Designing a Minibinder for a Pentapeptide Repeat Protein

A surface that is greasy in one place and charged in another poses a double problem. A binder must cover the nonpolar side chains closely, while replacing the water it strips from polar groups with suitable partners. The target here, a pentapeptide repeat-containing protein from a Chloroflexota bacterium, offered such a site: a largely nonpolar helix, a more polar helix, and loops rich in arginine, lysine and aspartate. All structures and binding outcomes below were computed, and none was measured in an experiment.

Target sequence: MKKILFSLGMIAALTLTACGTSAPPATPTIDPALVQSIAATMVAGNVLGAPAPVVAPADTPAAQSTPQVTLPPGGPTVEPASANPEHLAKLQEGKDAWNAWRTQNPNLRPEFTRADLRGANLADYDLSSALLTRAILKKANLARTELRGANLKGADLTGAILKNARLMKARLQGADLSKADLTGAKLTGAEYDASTKWPAGFDPVAAGATLVP

Starting binder, 92 residues: GIYRFYLEPKEKVDIDTLDVVVVLDENEELLAATRARLYYSEDNYDEPKLVMYATEEQMEKILAKDEVYAFLVDENGKVYEAILNKNPEVVN

Predicted structure:
């Protein structure tokens, strides 16, 4: 869930100098505080006039897709996948279906924790606020992808195409962006840590990202 | 279907900072609230356009009104007035 922090905005009182002493006229001026309240409600998942999504709340990433900790003999122990299989199925319907679904469910937080998305074509997808913790996005096409507020902690983005991707306020701690194409990517307020791997020559501070402990 | 409405802020603003679009009618009734998006046409990846995507219900509500009032809210909660172009494109 992307969190929008609203400062308590004082509505600038428009003082109309009326001739005479009558009450101020009813102004048709739309109050910015009303607009701010609507926007905050939409982001918090209470968009006025929109149906609430039936899926788990976006700030609760605990949807277990499978308890498949039993593996073939001699295979590695794999942590349970926590990607939501309904979200994965929707993703595979293609960009237009996915984005239409996101438009119809604006407060939903897609759940792709540990999803195997290597090589996936996700260009122009709306993955804002998505849970992509430890997702495998190696060589994925994420050009122009909306990733504002996405959780990409520990994600494998090695060689991913992130040209013009919107990563504002994304969480990139421990992510591997080695050999990724970040040309034109927007990283203002993105968080990273000492474990984050950047492409050669990329300067995350100059791009507006914030190093966190 | 899904419909794309073009938006133009009434004052200079960094369109990358915009987060939410709110569209109201003249009685301050909500017609749509959704994420602000950047649209990159195939012919012009370097000059994206500010848009909102609307459901068919939202599109019908917007087009049914003679006047609509669009607002853009940035990531810090600052509100900007905008002009909504009432000639939407069908996306799918």

Each step made two substitutions in the best design so far and was judged against that design. Unless a step was carried forward, its substitutions were discarded.

Step 1. Two binder loop residues were changed, threonine 17 to valine and glutamate 28 to lysine. Thr17 had grazed the target's Arg148, and Glu28 had rested against its Ile30 and Leu34. The predicted effect was weaker binding, and the starting design was retained. The variant could not be placed on the target with confidence, so its contacts were unknown. Removing a hydroxyl or reversing a charge could each have been responsible.

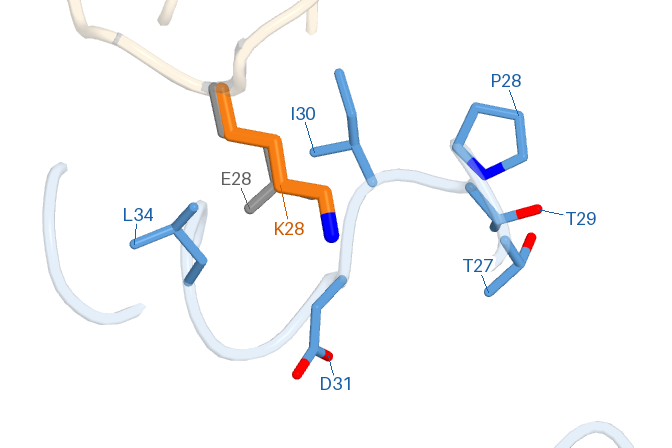
Glutamate 28 to lysine near the target's Ile30 and Leu34, with the variant overlaid on the earlier pose, the old side chain gray, the new one orange and target residues blue. In every panel, a dashed line is a polar contact in that particular model; the description keeps to bonds found in a majority of the models.

Step 2. The substitutions were glutamate 28 to aspartate and valine 79 to glutamate. Glu28 had lain against the target's Ile30 and Leu34, while Val79, on a strand, had covered its Pro32, Val35 and Gln36. Carrying these, the binder was impaired in predicted binding. No reliable binding geometry emerged. A carboxylate at position 79 would be costly to bury against proline and valine, although the shorter side chain at 28 may also have contributed.

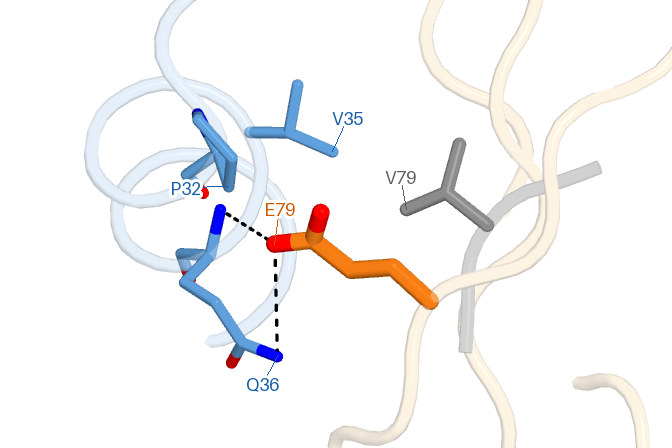
Valine 79 to glutamate, with the target's Pro32, Val35 and Gln36.

Step 3. This step changed tyrosine 53 to arginine and glutamate 75 to aspartate. Tyr53, on a strand, had leaned on the target's Thr103. Glu75, in a loop, had formed a salt bridge with its Arg148 and touched its Lys169. With both substitutions present, the modelled hold on the target tightened greatly, and they were carried forward. Arg53 kept the contact with Thr103, hydrogen-bonded to it and formed a salt bridge with the target's Asp126. Asp75 paired with Lys169 as well as Arg148, and the binder's Arg37 gained a hydrogen bond to the target's Ser128 and contact with its Glu146. Better charge pairing probably explained the gain, though the share due to each substitution was unknown.

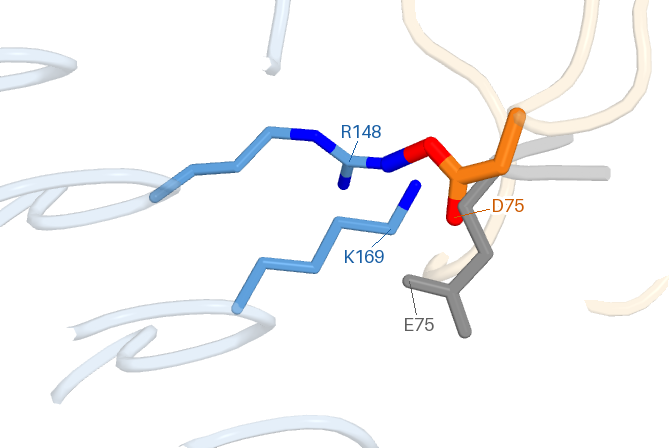
Glutamate 75 to aspartate, with the target's Arg148 and Lys169.

Step 4. The binder received isoleucine 2 to tyrosine and glutamate 81 to proline, both in strands. Ile2 had touched Ala100, Thr103 and Gln104 on the target's polar helix, and Glu81 had only skimmed its Thr27. The likely effect, by prediction, was stronger binding, and this became the best design so far. Tyr2 lay across the target's Asn99, Ala100 and Thr103, while Pro81 made no lasting contact. The binder's Arg53 also settled against the target's Asn99 and Asp126. The broad ring may have covered the helix better and helped seat the arginine, but an indirect contribution from proline remained possible.

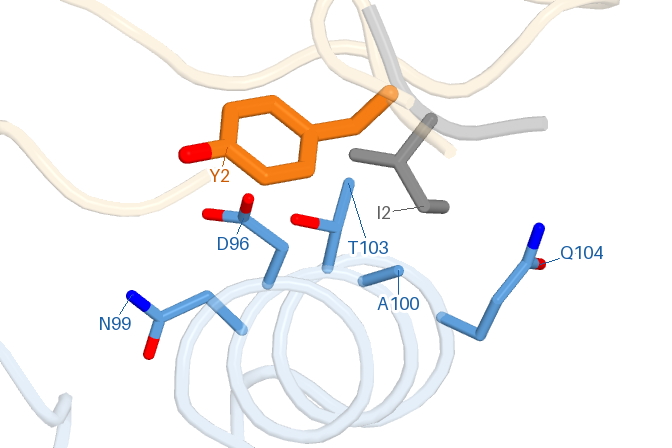
Isoleucine 2 to tyrosine, with the target's Asn99, Ala100, Thr103 and Gln104.

Step 5. Here the changes were leucine 18 to lysine and tyrosine 69 to valine. The backbone of Leu18, in a loop, had hydrogen-bonded to the target's Arg148, and Tyr69, on a strand, had covered its Ile30. The resulting binder was severely impaired in computed binding. Its position on the target was uncertain. Lysine may have brought positive charge too near Arg148, and valine may have been too short to reach Ile30.

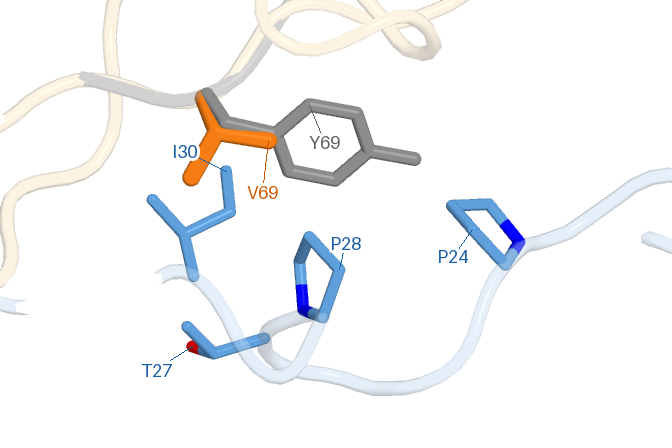
Tyrosine 69 to valine near the target's Pro28 and Ile30, with the variant overlaid on the earlier pose.

Step 6. Two strand positions were altered, arginine 35 to threonine and arginine 53 to threonine. Arg35 had lain against the target's Met42 and hydrogen-bonded to its Asn107. Arg53 had hydrogen-bonded to the target's Thr103 and the backbone of its Asn99, besides pairing with its Asp126. With the threonines in place, the predicted hold loosened sharply. No dependable model of the complex was obtained. Threonine is short and uncharged, and presumably could not reproduce the reach of arginine at one or both positions.

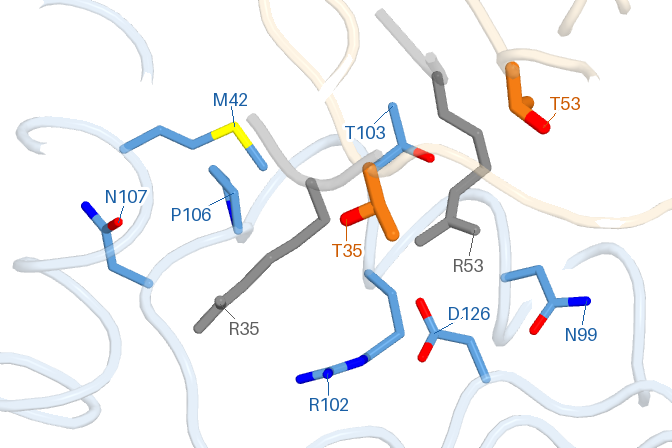
Arginine 53 to threonine and arginine 35 to threonine, with the target's Met42, Asn99, Thr103, Asn107 and Asp126.

Step 7. The substitutions were arginine 53 to tyrosine and lysine 78 to glutamate. Arg53 had linked the target's Asn99, Thr103 and Asp126, whereas Lys78, on a strand, had merely brushed its Gln36. The predicted effect was much weaker binding. Tyr53 made only slight contact with Thr103, Glu78 had no stable partner, and the binder's Asp75 lost its salt bridge to the target's Lys169. Since Asp75 was still present, the result suggested that Arg53 mattered in step 3, although the charge reversal at 78 prevented a clean test.

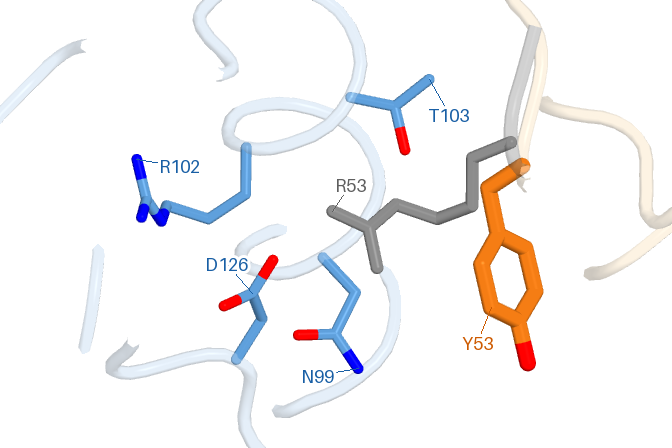
Arginine 53 to tyrosine, with the target's Asn99, Arg102, Thr103 and Asp126.

Step 8. In the binder's loops, the changes were leucine 30 to isoleucine and tyrosine 40 to phenylalanine. Leu30 had met the target's Ile38, and Tyr40 had rested on its Arg144 and Asn164. Carrying this pair, the binder was improved in predicted binding, and both substitutions were kept. Each new residue touched the same partners as the old, so the contacts did not explain the gain. A subtly better fit, or one less hydroxyl to strip of water, might have helped.

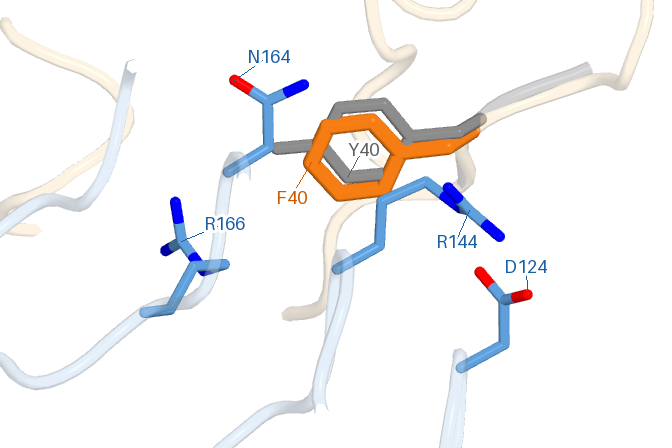
Tyrosine 40 to phenylalanine, with the target's Asp124, Arg144, Asn164 and Arg166.

Step 9. This step combined arginine 35 to glutamine with arginine 53 to phenylalanine. Arg35 had touched the target's Met42 and hydrogen-bonded to its Asn107 and the backbone of its Pro106. Arg53 had engaged its Asn99, Thr103 and Asp126. Given these substitutions, the hold on the target was expected to loosen greatly. The complex could not be modelled convincingly. Glutamine can hydrogen-bond but is shorter than arginine, and phenylalanine cannot form a salt bridge, so either may have left the target's polar groups unsatisfied.

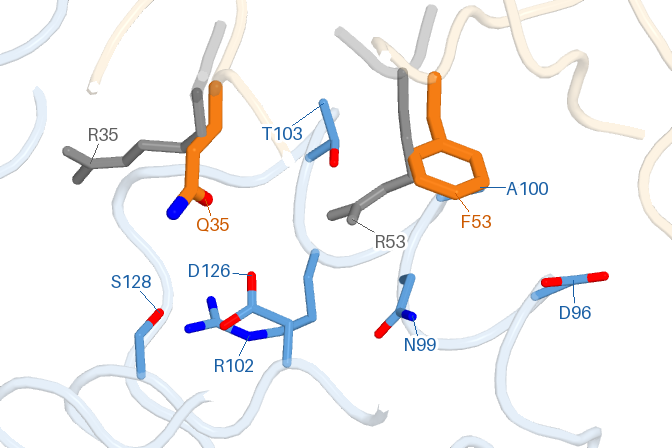
Arginine 53 to phenylalanine and arginine 35 to glutamine, with the target's Asn99, Thr103, Asp126 and Ser128.

Step 10. The binder received leucine 38 to threonine and aspartate 43 to glutamate. Leu38, on a strand, had lain against the target's Arg166, while Asp43, in a loop, had no persistent contact. Predicted binding became neither appreciably stronger nor weaker, and the best design so far stood. Thr38 scarcely reached Arg166, and Glu43 likewise found no regular partner. The leucine contact therefore seemed to contribute little.

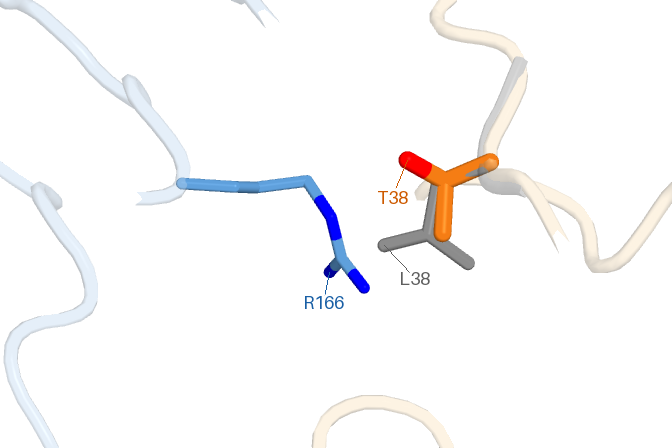
Leucine 38 to threonine, with the target's Arg166.

Step 11. Two loop residues were enlarged, phenylalanine 40 to tryptophan and asparagine 44 to tyrosine. Phe40 had covered the target's Arg144 and Asn164, and Asn44 had made no sustained contact. The binder was essentially unchanged in computed binding, and the pair was not adopted. Trp40 kept the same partners and Tyr44 gained none, while the binder's Tyr45 lost touch with Arg144. The site apparently had room for a larger ring, with no net benefit in this combination.

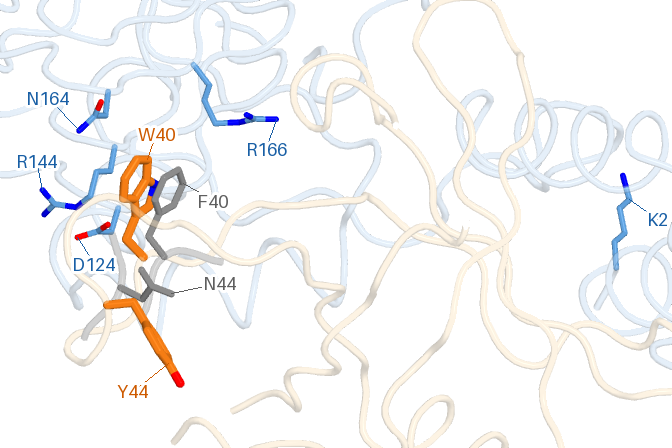
Phenylalanine 40 to tryptophan and asparagine 44 to tyrosine, with the target's Arg144, Asn164 and Arg166.

Step 12. The changes were aspartate 19 to leucine and phenylalanine 40 to glutamate. Asp19, on a strand, had lightly touched the target's Val43 and Arg148, and Phe40 had lain on its Arg144 and Asn164. With these present, the modelled hold loosened drastically. No trustworthy placement was found. Glutamate might seem a natural partner for Arg144, but it lacks the flat aromatic face that can lie against arginine, and the target's Asp124 was also nearby. Losing the negative charge near Arg148 was another possible cause.

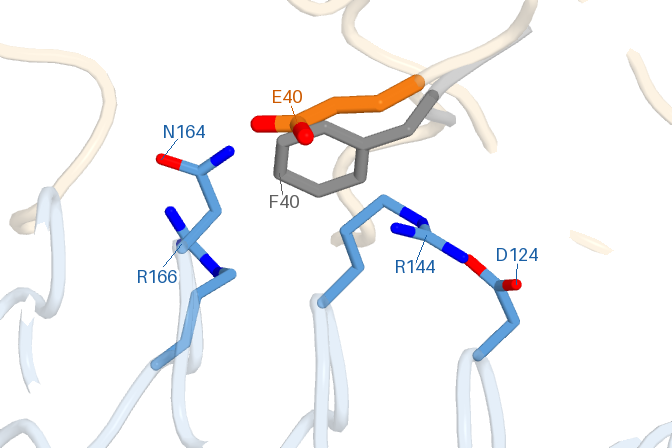
Phenylalanine 40 to glutamate near the target's Asp124, Arg144 and Asn164, with the variant overlaid on the earlier pose.

Step 13. The substitutions were arginine 35 to phenylalanine and arginine 53 to glutamate. Arg35 had spanned the target's Met42, Pro106 and Asn107, and Arg53 its Asn99, Thr103 and Asp126. The predicted effect was far weaker binding. The variant had no well-defined position on the target. Glu53 would probably repel Asp126, while Phe35, though suited to methionine, could not supply the side-chain hydrogen bonds of arginine.

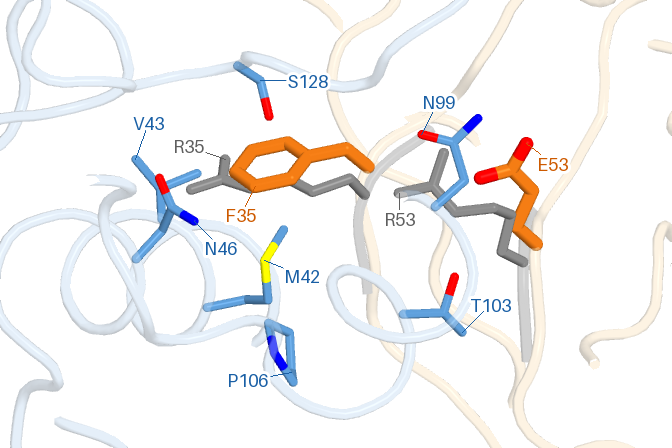
Arginine 35 to phenylalanine and arginine 53 to glutamate, with the target's Met42, Asn99, Thr103 and Pro106.

Step 14. Two starting residues were restored, by changing tyrosine 2 to isoleucine and phenylalanine 40 to tyrosine. Tyr2 had covered the target's Asn99, Ala100 and Thr103, and Phe40 its Arg144 and Asn164. Carrying these reversions, the binder was impaired in predicted binding. Ile2 missed Asn99, Tyr40 missed Asn164, and the binder's Arg53 no longer lay as closely against the target's Asp126. Because the binder's Pro81 and Ile30 remained, at least one of Tyr2 and Phe40 appeared useful in its own right.

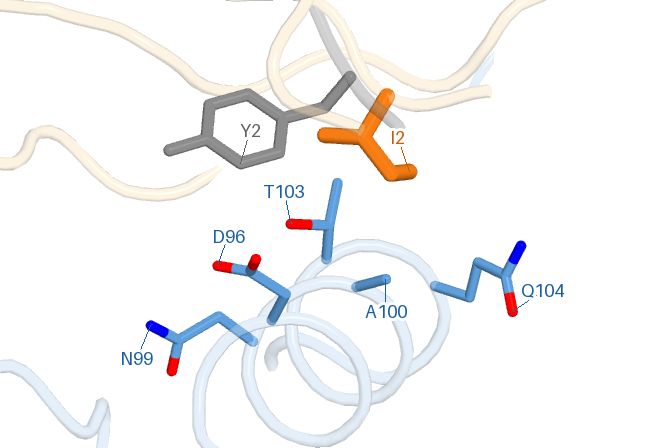
Tyrosine 2 to isoleucine, with the target's Asn99, Ala100, Thr103 and Gln104.

Step 15. Adjacent strand residues were changed, threonine 34 to valine and arginine 35 to glutamine. Thr34 had grazed the target's Met42 and Pro106, while Arg35 had rested on Met42 and hydrogen-bonded to Pro106 and Asn107. With this pair present, the predicted hold loosened greatly. Val34 still brushed Met42, but Gln35 abandoned the arginine's partners and bonded to the target's Ser128. The binder's Arg37 lost the target's Ser128 and Glu146, and its Arg53 lost the hydrogen bond to Thr103. A new salt bridge from the binder's Asp19 to the target's Arg148 evidently did not compensate. Arg35 thus seemed to help organize the polar network, though an effect of Val34 could not be excluded.

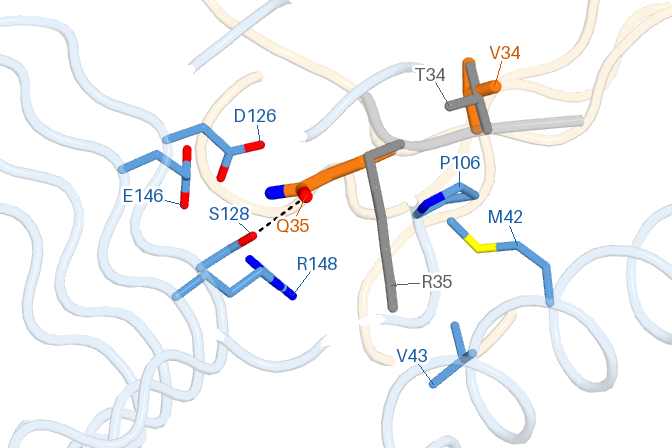
Arginine 35 to glutamine and threonine 34 to valine, with the target's Met42, Pro106, Ser128 and Glu146.

The best design overall came from step 8 and differed from the start by Tyr2, Ile30, Phe40, Arg53, Asp75 and Pro81. It was predicted to bind far better than the starting design, with a confidently modelled interface.

Final sequence: GYYRFYLEPKEKVDIDTLDVVVVLDENEEILAATRARLYFSEDNYDEPKLVMRATEEQMEKILAKDEVYAFLVDDNGKVYPAILNKNPEVVN

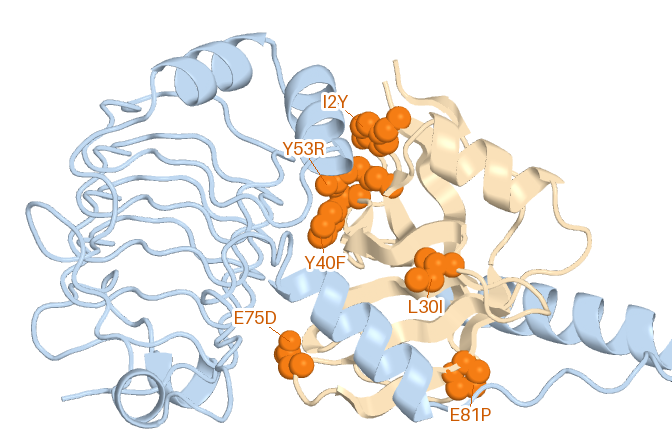
The whole final complex, with the target pale blue, the binder pale orange and side chains that differ from the start as orange spheres.

For the target's nonpolar stretch from Ile30 to Met42, the predictions favored a hydrophobic cover, supplied by the binder's Val20, Val22, Leu24, Ile30, Ala33, Tyr69, Phe71, Val73 and Val79. Most of these were never varied, but pairs that charged position 79 or shortened position 69 fared poorly.

In the polar region, the predictions favored long, positive hydrogen-bond donors: binder Arg53 for the target's Thr103 and Asp126, and binder Arg35 for its Pro106 and Asn107. Every variant lacking either arginine, once both were in place, was predicted to bind much more weakly, though neither was replaced alone. The binder's Arg37, never varied, also paired with Asp126.

Around the target's basic loops, the favored design placed Asp75 against Arg148 and Lys169, and Asp16 against Arg166 and Lys186. It also used aromatic rings, with tyrosine at binder position 2 over the polar helix and phenylalanine at 40 against Arg144, where tryptophan was tolerated. Binder positions 38, 43 and 44 appeared permissive. On the evidence of paired substitutions, the predictions argued against burying charge on the nonpolar helix, placing like charges together, or trading the ring at 40 for an acid merely because an arginine lay opposite.